The target is a bacterial sulfurtransferase: MLDLSILETLDFDDDGFMTDADAWTPEIGSAIAHVLEIELTDRHWEVIEFSREEYSENGDAPTLRRITKRLNLPTKELYGLFPGGPAKIAAKIAGLPKPTGCI

The starting nanobody, numbered sequentially along its chain: EVQLVESGGGVVQPGRSLRLSCAASGFNVGHHTMHWVRQAPGKGLEWIGNIGLTGSTYYNPSLKSLVTISRDDSTNTLYLQMNSLRAEDTAIYYCARYNLSRGELLYWGKGTLVTVSS

Structure prediction before any mutation:
Amino acid sequence: MLDLSILETLDFDDDGFMTDADAWTPEIGSAIAHVLEIELTDRHWEVIEFSREEYSENGDAPTLRRITKRLNLPTKELYGLFPGGPAKIAAKIAGLPKPTGCI
Amino acid sequence: EVQLVESGGGVVQPGRSLRLSCAASGFNVGHHTMHWVRQAPGKGLEWIGNIGLTGSTYYNPSLKSLVTISRDDSTNTLYLQMNSLRAEDTAIYYCARYNLSRGELLYWGKGTLVTVSS
């Protein structure tokens, strides 16, 4: 059983992004995905891990184009994994601050 | 500063089992896909397997029945269990963290030597 109460102690901004990426754990990622009604598969986790690594390297979550190019994921498949704004949704689940250029 | 330190290698007889450890510092092992690789004398690198964020493991098909990768998040340590060791398993064993952003194995340990000899 996924424990959603772990989200109660975290700080989220007004748009639903975590404000402290260092507070994140994979269990927190699973809890956020559950709230967003997304069942996480291995392919989801690859995007999540990539998003966190990009943030660590470059200070910002990756763009949709960066995800599709680096992970060899067609845009259609990426929208299937994260409906309604894949780069934004992946960054939320990955516990990253709001991406630059996300309005 | 990311550091990976392998241990547990040594000389073992064929048919025996051995567990290698990889102590990590500077990052949480449970937040990255971690890999074991090895290099036999005079050979190229051979991938053994990995363990992902959820604990899911994947193995080189030629080794899958002989090895098990596990992780202890409380001690930040990665393990490689090897069974039924053979002379061809003699190698330097490394744990590594793959950097998905750069597309390369960016962080390696110094390795631990396993010698299988009768």
């Amino acid at each position: 059983m996924l424990d959603l109460s772990i989200l109660e102690t975290l700080d989220f901004d007004d748009d639903g992004f975590m404000t402290d990426a260092d507070a994140w754990t994979p269990e927190i990622g699973s809890a956020i995905a559950h709230v967003l009604e997304i069942e996480l598969t291995d392919r989801h986790w690859e995007v999540i891990e990539f998003s966190r690594e990009e943030y660590s390297e470059n200070g910002d979550a990756p763009t949709l184009r960066r995800i599709t190019k680096r992970l060899n994921l067609p845009t259609k498949e990426l929208y299937g994994l994260f409906p309604g704004g894949p780069a934004k949704i992946a960054a939320k689940i990955a516990g990253l601050p709001k991406p630059t250029g996300c309005i | 500063e990311v550091q990976l330190v392998e241990s547990g290698g040594g000389v073992v007889q064929p048919g025996r089992s051995l567990r290698l450890s990889c102590a990590a510092s500077g990052f949480n092992v449970g937040h990255h896909t971690m890999h074991w690789v090895r290099q036999a004398p005079g050979k190229g690198l051979e991938w053994i397997g990995n363990i992902g964020l959820t604990g899911s493991t994947y193995y080189n098909p030629s080794l899958k029945s002989l090895v098990t990768i596990s992780r202890d998040d409380s001690t930040n340590t990665l393990y490689l269990q090897m069974n039924s060791l053979r002379a061809e398993d003699t190698a330097i064993y490394y744990c590594a963290r793959y950097n998905l952003s750069r597309g390369e194995l960016l962080y390696w340990g110094k390795g631990t030597l396993v010698t299988v000899s009768s």

All structures and binding effects here are computed, not measured.

Round 1. N28K+T54S+L100F is predicted to stabilize the complex. In binder CDR3, L100 lies against target E49 and F50, while F100 also reaches L71 and E53, making a backbone hydrogen bond to the latter. Binder position 28 has no lasting contact either way, and S54 keeps the contact with target W45. Binder H32, R97 and S101 lose interactions with E53, including the R97 salt bridge. The larger ring may compensate by covering more nonpolar surface, though its effect is not isolated. This variant becomes the working design.

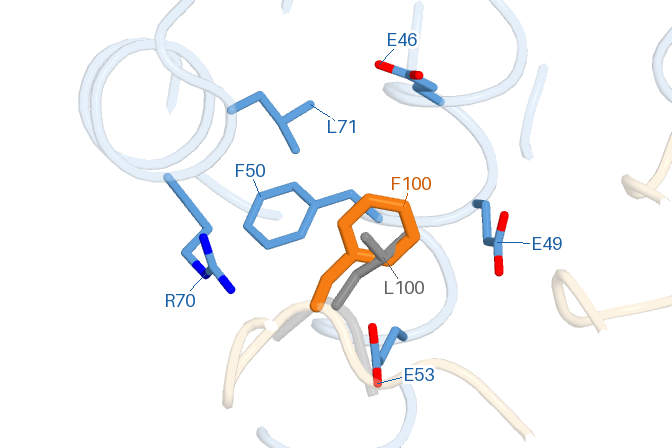
L100F, with the old side chain gray, the new one orange, and target E46, E49, F50, E53, R70 and L71 blue. Only one of the repeated predictions is pictured each time, with dashes for its possible hydrogen bonds; the description keeps to bonds found in a majority of the models.

Round 2. Relative to the working design, S54M+N99H makes the modelled interaction stronger. In CDR2, M54 extends from target W45 to P26. Binder H99 keeps the hydrogen bond to target E57 and settles against E53 and E57, as binder F100 loses its packing with E53. Either larger side chain could account for the gain, and both are carried forward.

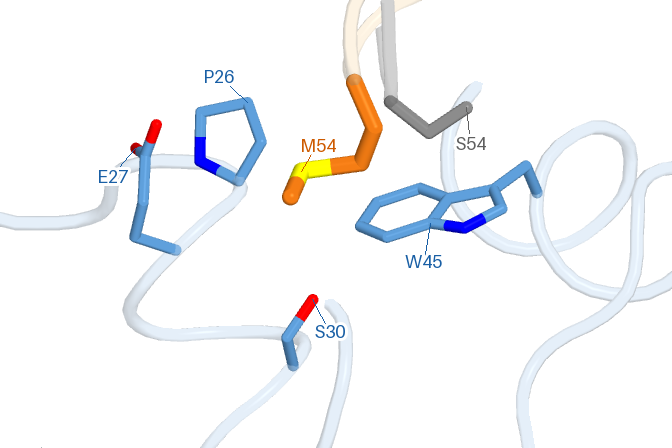
S54M beside target P26, E27, S30 and W45.

Round 3. Swapping in M54Y is expected to give a far weaker binder. M54 rests on target P26 and W45, whereas the variant cannot be placed reliably on the target. A rigid, bulky ring may not fit where flexible methionine does. M54 stays.

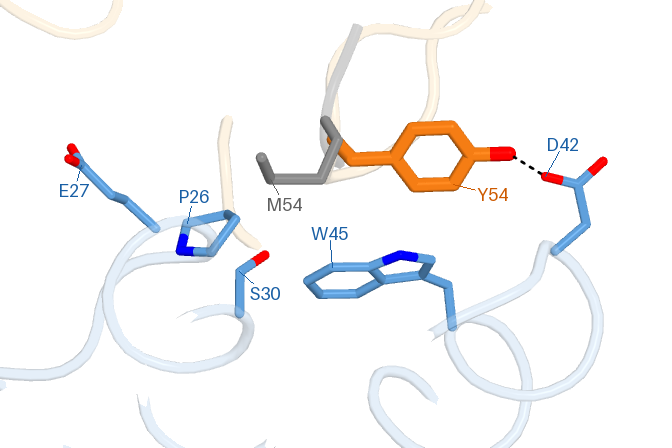
M54Y near target P26, D42 and W45.

Round 4. The L53V+F100V variant is predicted to be much less able to bind. Binder L53 covers target W24, P26, W45 and E49, and binder F100 covers E46, E49, F50 and L71. With valines, no dependable binding geometry emerges. They are plausibly too short for these surfaces, although their effects cannot be separated. Neither is kept.

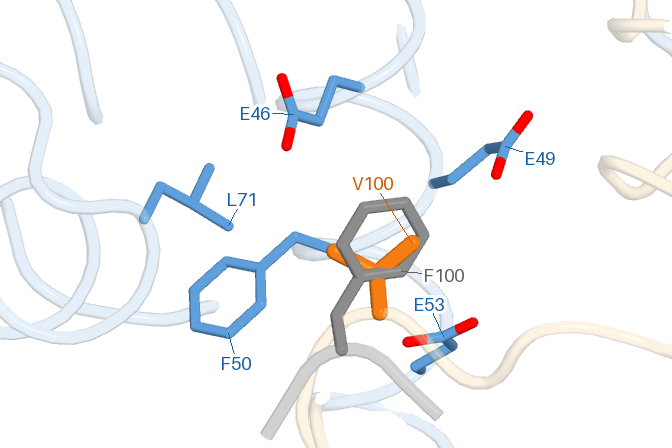
F100V with target E46, E49, F50, E53 and L71.

Round 5. The computed outcome of G30A+T33S is a greatly destabilized complex. In CDR1, G30 only grazes target P26, while T33 hydrogen-bonds to target E49 through both backbone and side chain. The variant's placement is uncertain, so contacts cannot explain why such small changes cost so much. The pair is dropped.

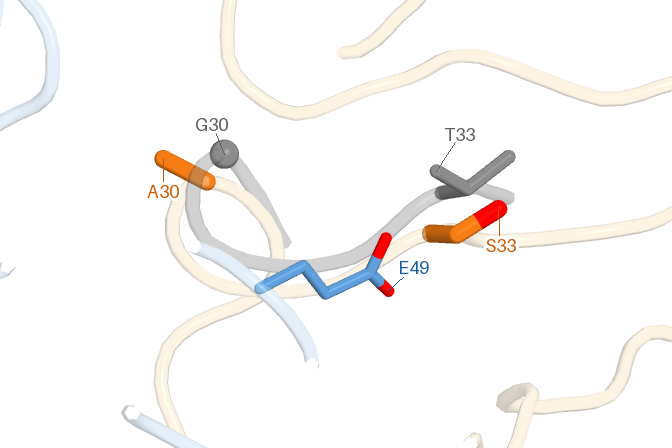
T33S and G30A with target E49.

Round 6. Compared with the working design, H32Y+H99S strengthens the predicted interaction. Binder S99 exchanges histidine's packing and its bond to target E57 for a hydrogen bond to E53, and binder S101 regains packing against E53. Binder Y32, like H32, stays at the fringe. A small hydroxyl side chain at 99 may let CDR3 sit closer to the helix. Both mutations enter the working design.

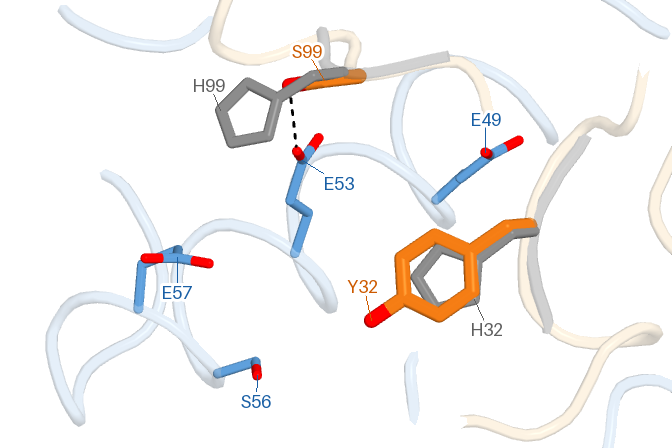
H99S and H32Y with target E49, E53, S56 and E57.

Round 7. Introducing T33R+M54E+Y58N is expected to leave a much weaker binder. Beforehand, binder T33 and Y58 hydrogen-bond to target E49 and D42 respectively, and binder M54 meets P26 and W45. Afterwards there is no trustworthy arrangement to inspect, and no single mutation can be blamed. All are discarded.

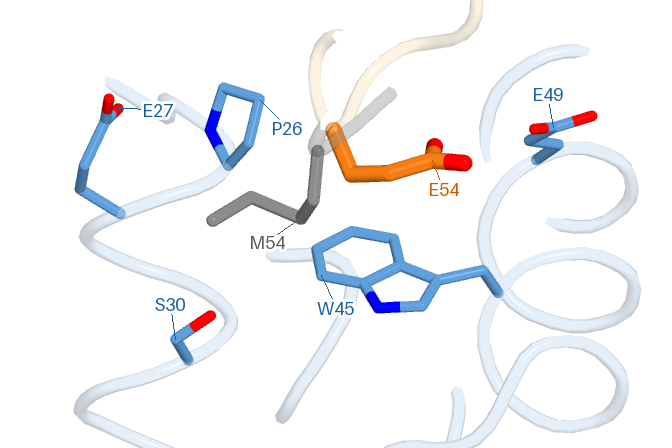
M54E near target P26, E27, W45 and E49.

Round 8. The Y32N+F100R variant is modelled as less able to bind. Binder R100 gains a salt bridge with target E49 but loses phenylalanine's contact with L71. Binder N32 remains peripheral, and Y58 no longer lies against target D42. Despite the acidic surroundings, nonpolar coverage may matter more than charge pairing at 100, though N32 could contribute. The working design stands.

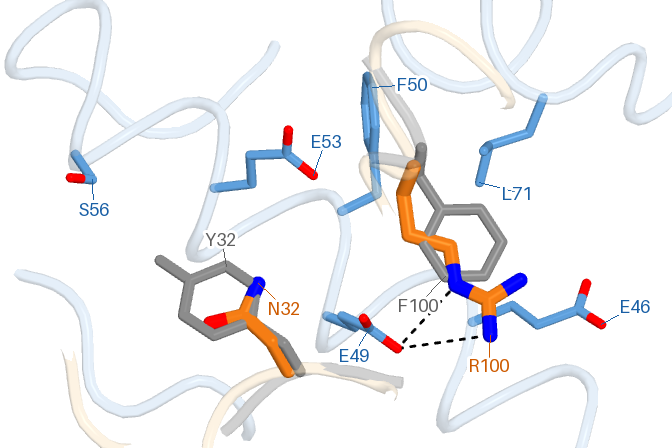
F100R and Y32N with target E46, E49, F50, E53 and L71.

Round 9. S101L leaves the predicted stability of the complex about unchanged. Binder S101 hydrogen-bonds through its hydroxyl to target E53 and E54. Leucine instead leans on F50, E53, E54 and E57, while the backbone bonds to target E53 and R70 persist. Added packing seems to offset the lost polar bonds. S101 is retained.

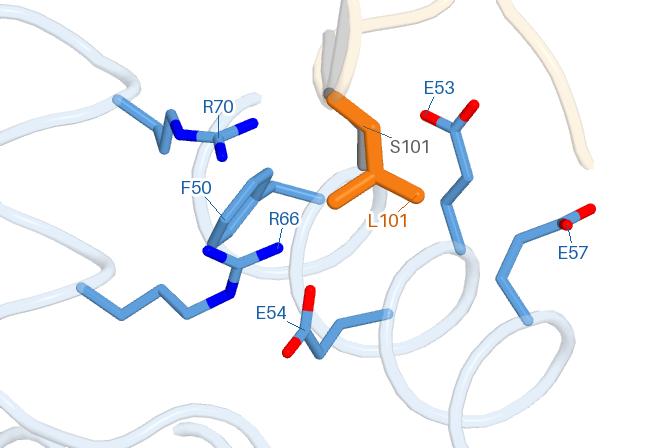
S101L among target F50, E53, E54, E57, R66 and R70.

Round 10. Against the working design, Y98E makes the computed interaction far weaker. Binder Y98 only brushes target E49, yet the variant finds no reliable position. The tyrosine may support the shape of CDR3, and an added negative charge probably suits this acidic face poorly. Y98 stays.

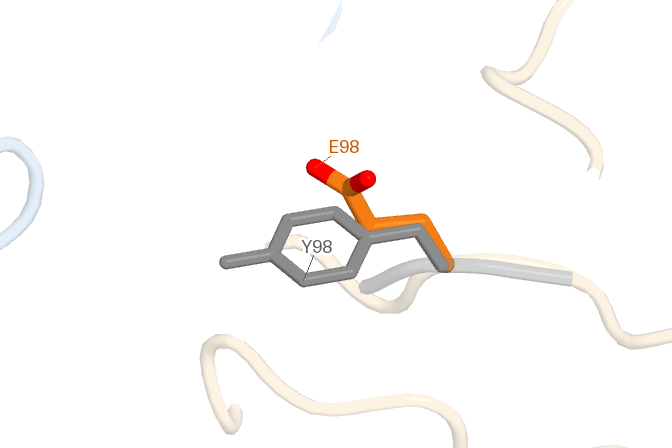
Y98E laid onto the earlier design's pose, with no target residue close enough to draw.

Round 11. Swapping in Y98N+S101A yields a far weaker predicted binder. The pair removes the ring at binder 98 and the hydroxyl at 101 that bonds to target E53 and E54, and the resulting geometry is unresolved. Since S101L loses that hydroxyl at no clear cost, Y98N is the likelier cause, although alanine also lacks leucine's packing. Neither is adopted.

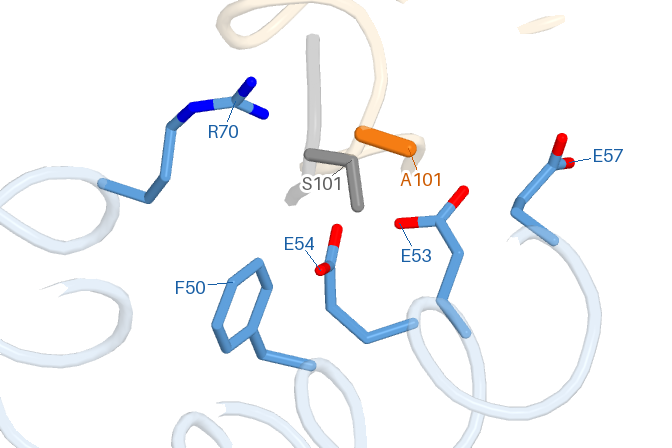
S101A with target F50, E53, E54, E57 and R70.

Round 12. The L53W+S101V variant is expected to be far less able to bind. Binder L53 fits against target P26, W45 and E49, and S101 bonds to target E53, E54 and R70. The variant has no convincing bound arrangement. Tryptophan may overfill its site, or branched valine may disturb the CDR3 backbone. Both are set aside.

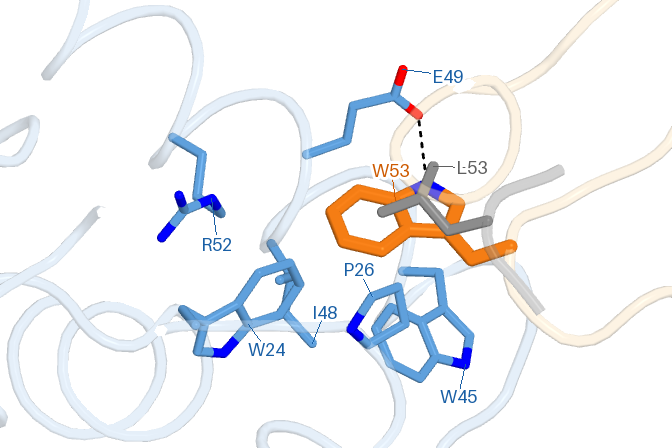
L53W among target W24, P26, W45, I48, E49 and R52.

Round 13. The predicted outcome of T33K is a severely destabilized complex. Lysine could in principle pair with target E49, but the variant cannot be positioned with confidence. As with the arginine variant in round 7, a long cationic side chain appears unable to replace threonine's short-range hydrogen bonding. Binder T33 remains.

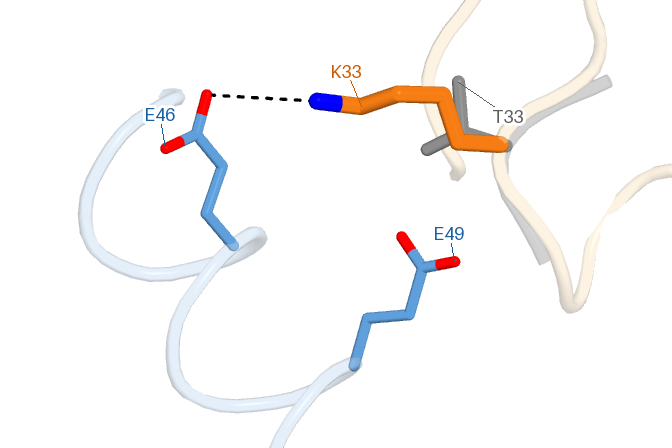
T33K beside target E46 and E49.

Round 14. Relative to the working design, Y98Q weakens the modelled interaction. Both residues make only marginal contact with target E49, so the contacts do not explain the loss. Together with rounds 10 and 11, this suggests a role for tyrosine within the binder itself, and it is kept.

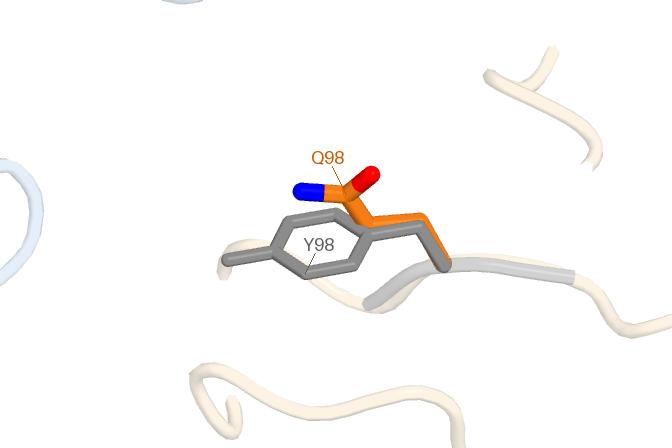
Y98Q, with no target residue near enough to be shown.

Round 15. Substituting H31V is expected to give a weaker binder. Binder H31 spans target W24 and P26, while valine reaches only W24. Binder K28 gains a hydrogen bond to the target D22 backbone and L53 picks up W24, but binder Y58 loses its packing with D42. The flat imidazole seems the better match for this ring-rich patch, and H31 stays.

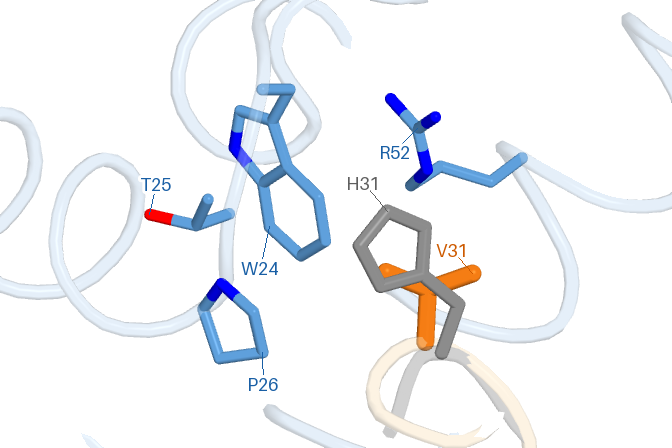
H31V with target W24, T25, P26 and R52.

Round 16. The M54V+S99Y variant is predicted to bind less well. Binder V54 keeps target W45 but loses P26. Binder Y99 trades serine's bond to target E53 for the contacts histidine makes there, and S101 again loses its packing with E53. This fits a preference for a small residue at 99, without isolating it. Neither mutation is kept.

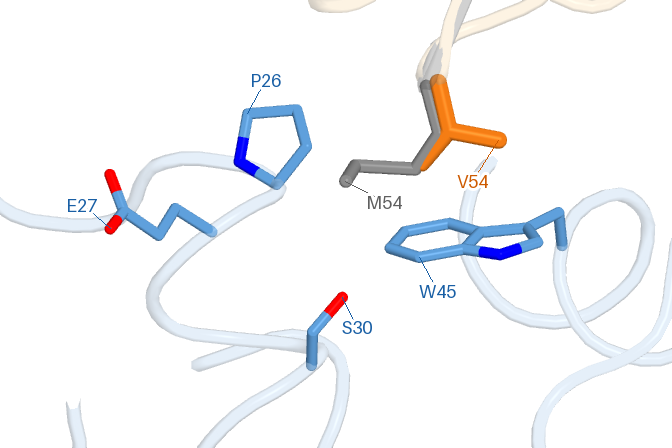
M54V near target P26, E27, S30 and W45.

Round 17. H31A+M54E destabilizes the computed complex. Binder A31 no longer reaches target W24 or P26. Binder E54 holds on to W45 but loses P26 and brings its negative charge near target D42, against which binder Y58 stops packing. Lost surface and repulsion may both contribute. The working design is unchanged.

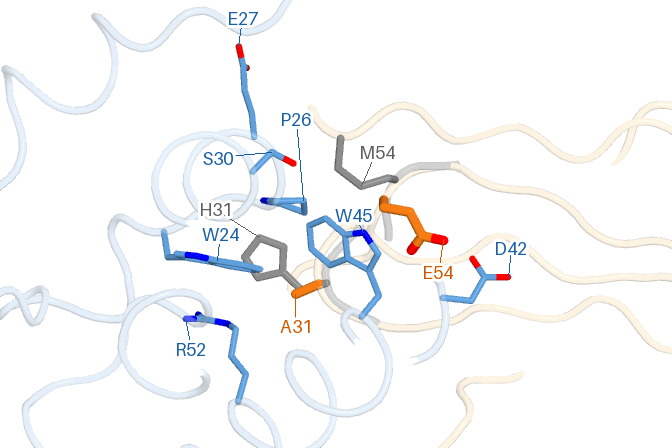
M54E and H31A with target W24, P26, D42 and W45.

Round 18. Compared with the working design, M54G makes the predicted interaction stronger. Glycine gives up methionine's contact with target P26 and only skims W45, and binder L53 also leaves P26. However, binder S56 gains a hydrogen bond to target D42. Glycine's backbone freedom may let CDR2 settle toward D42, outweighing the lost packing. M54G is kept.

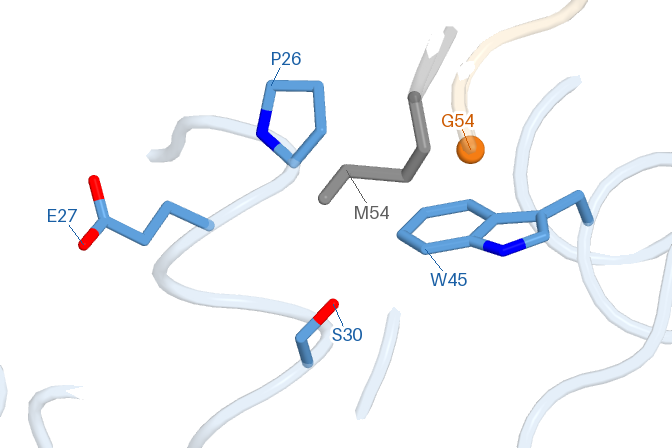
M54G beside target P26, E27, S30 and W45.

The best design overall comes from round 18. It carries N28K+H32Y+T54G+N99S+L100F relative to the start and is predicted to bind far better, with a confidently modelled interface.

Its sequence: EVQLVESGGGVVQPGRSLRLSCAASGFKVGHYTMHWVRQAPGKGLEWIGNIGLGGSTYYNPSLKSLVTISRDDSTNTLYLQMNSLRAEDTAIYYCARYSFSRGELLYWGKGTLVTVSS

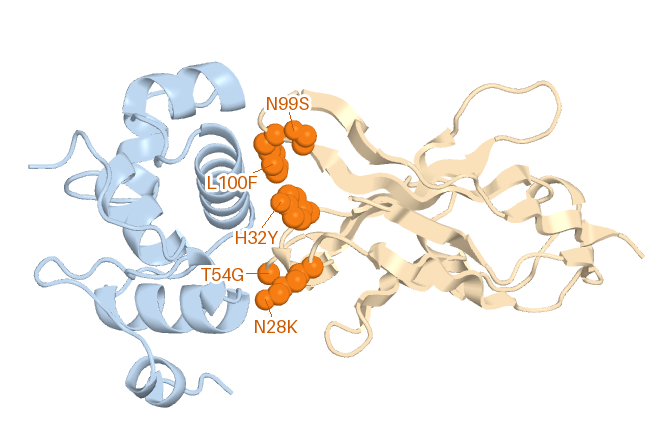
The whole final complex, with the target pale blue, the binder pale orange and the side chains that differ from the start as orange spheres.

The predictions favor a binder that meets this target's acidic helix with neutral hydrogen-bonding groups: binder T33 to target E49, S56 and Y58 to D42, S99 to E53, and S101 to E53, E54 and R70. Leucine serves about equally at 101, where it preserves the backbone bonds. For the nonpolar patches, they favor binder H31 against target W24 and P26, a medium-sized L53 against W45, and an aromatic F100 against F50 and L71. Glycine does best among the residues tried at binder 54, and tyrosine is preferred at 98 despite scant contact.

Single mutations argue against lysine at 33, tyrosine at 54, valine at 31, and glutamate or glutamine at 98. Combined mutations argue, less directly, against resizing L53, putting valine or arginine at 100, or placing an acid near target D42. Although the target face is acidic, no variant with a positive charge at 33 or 100 improves predicted binding.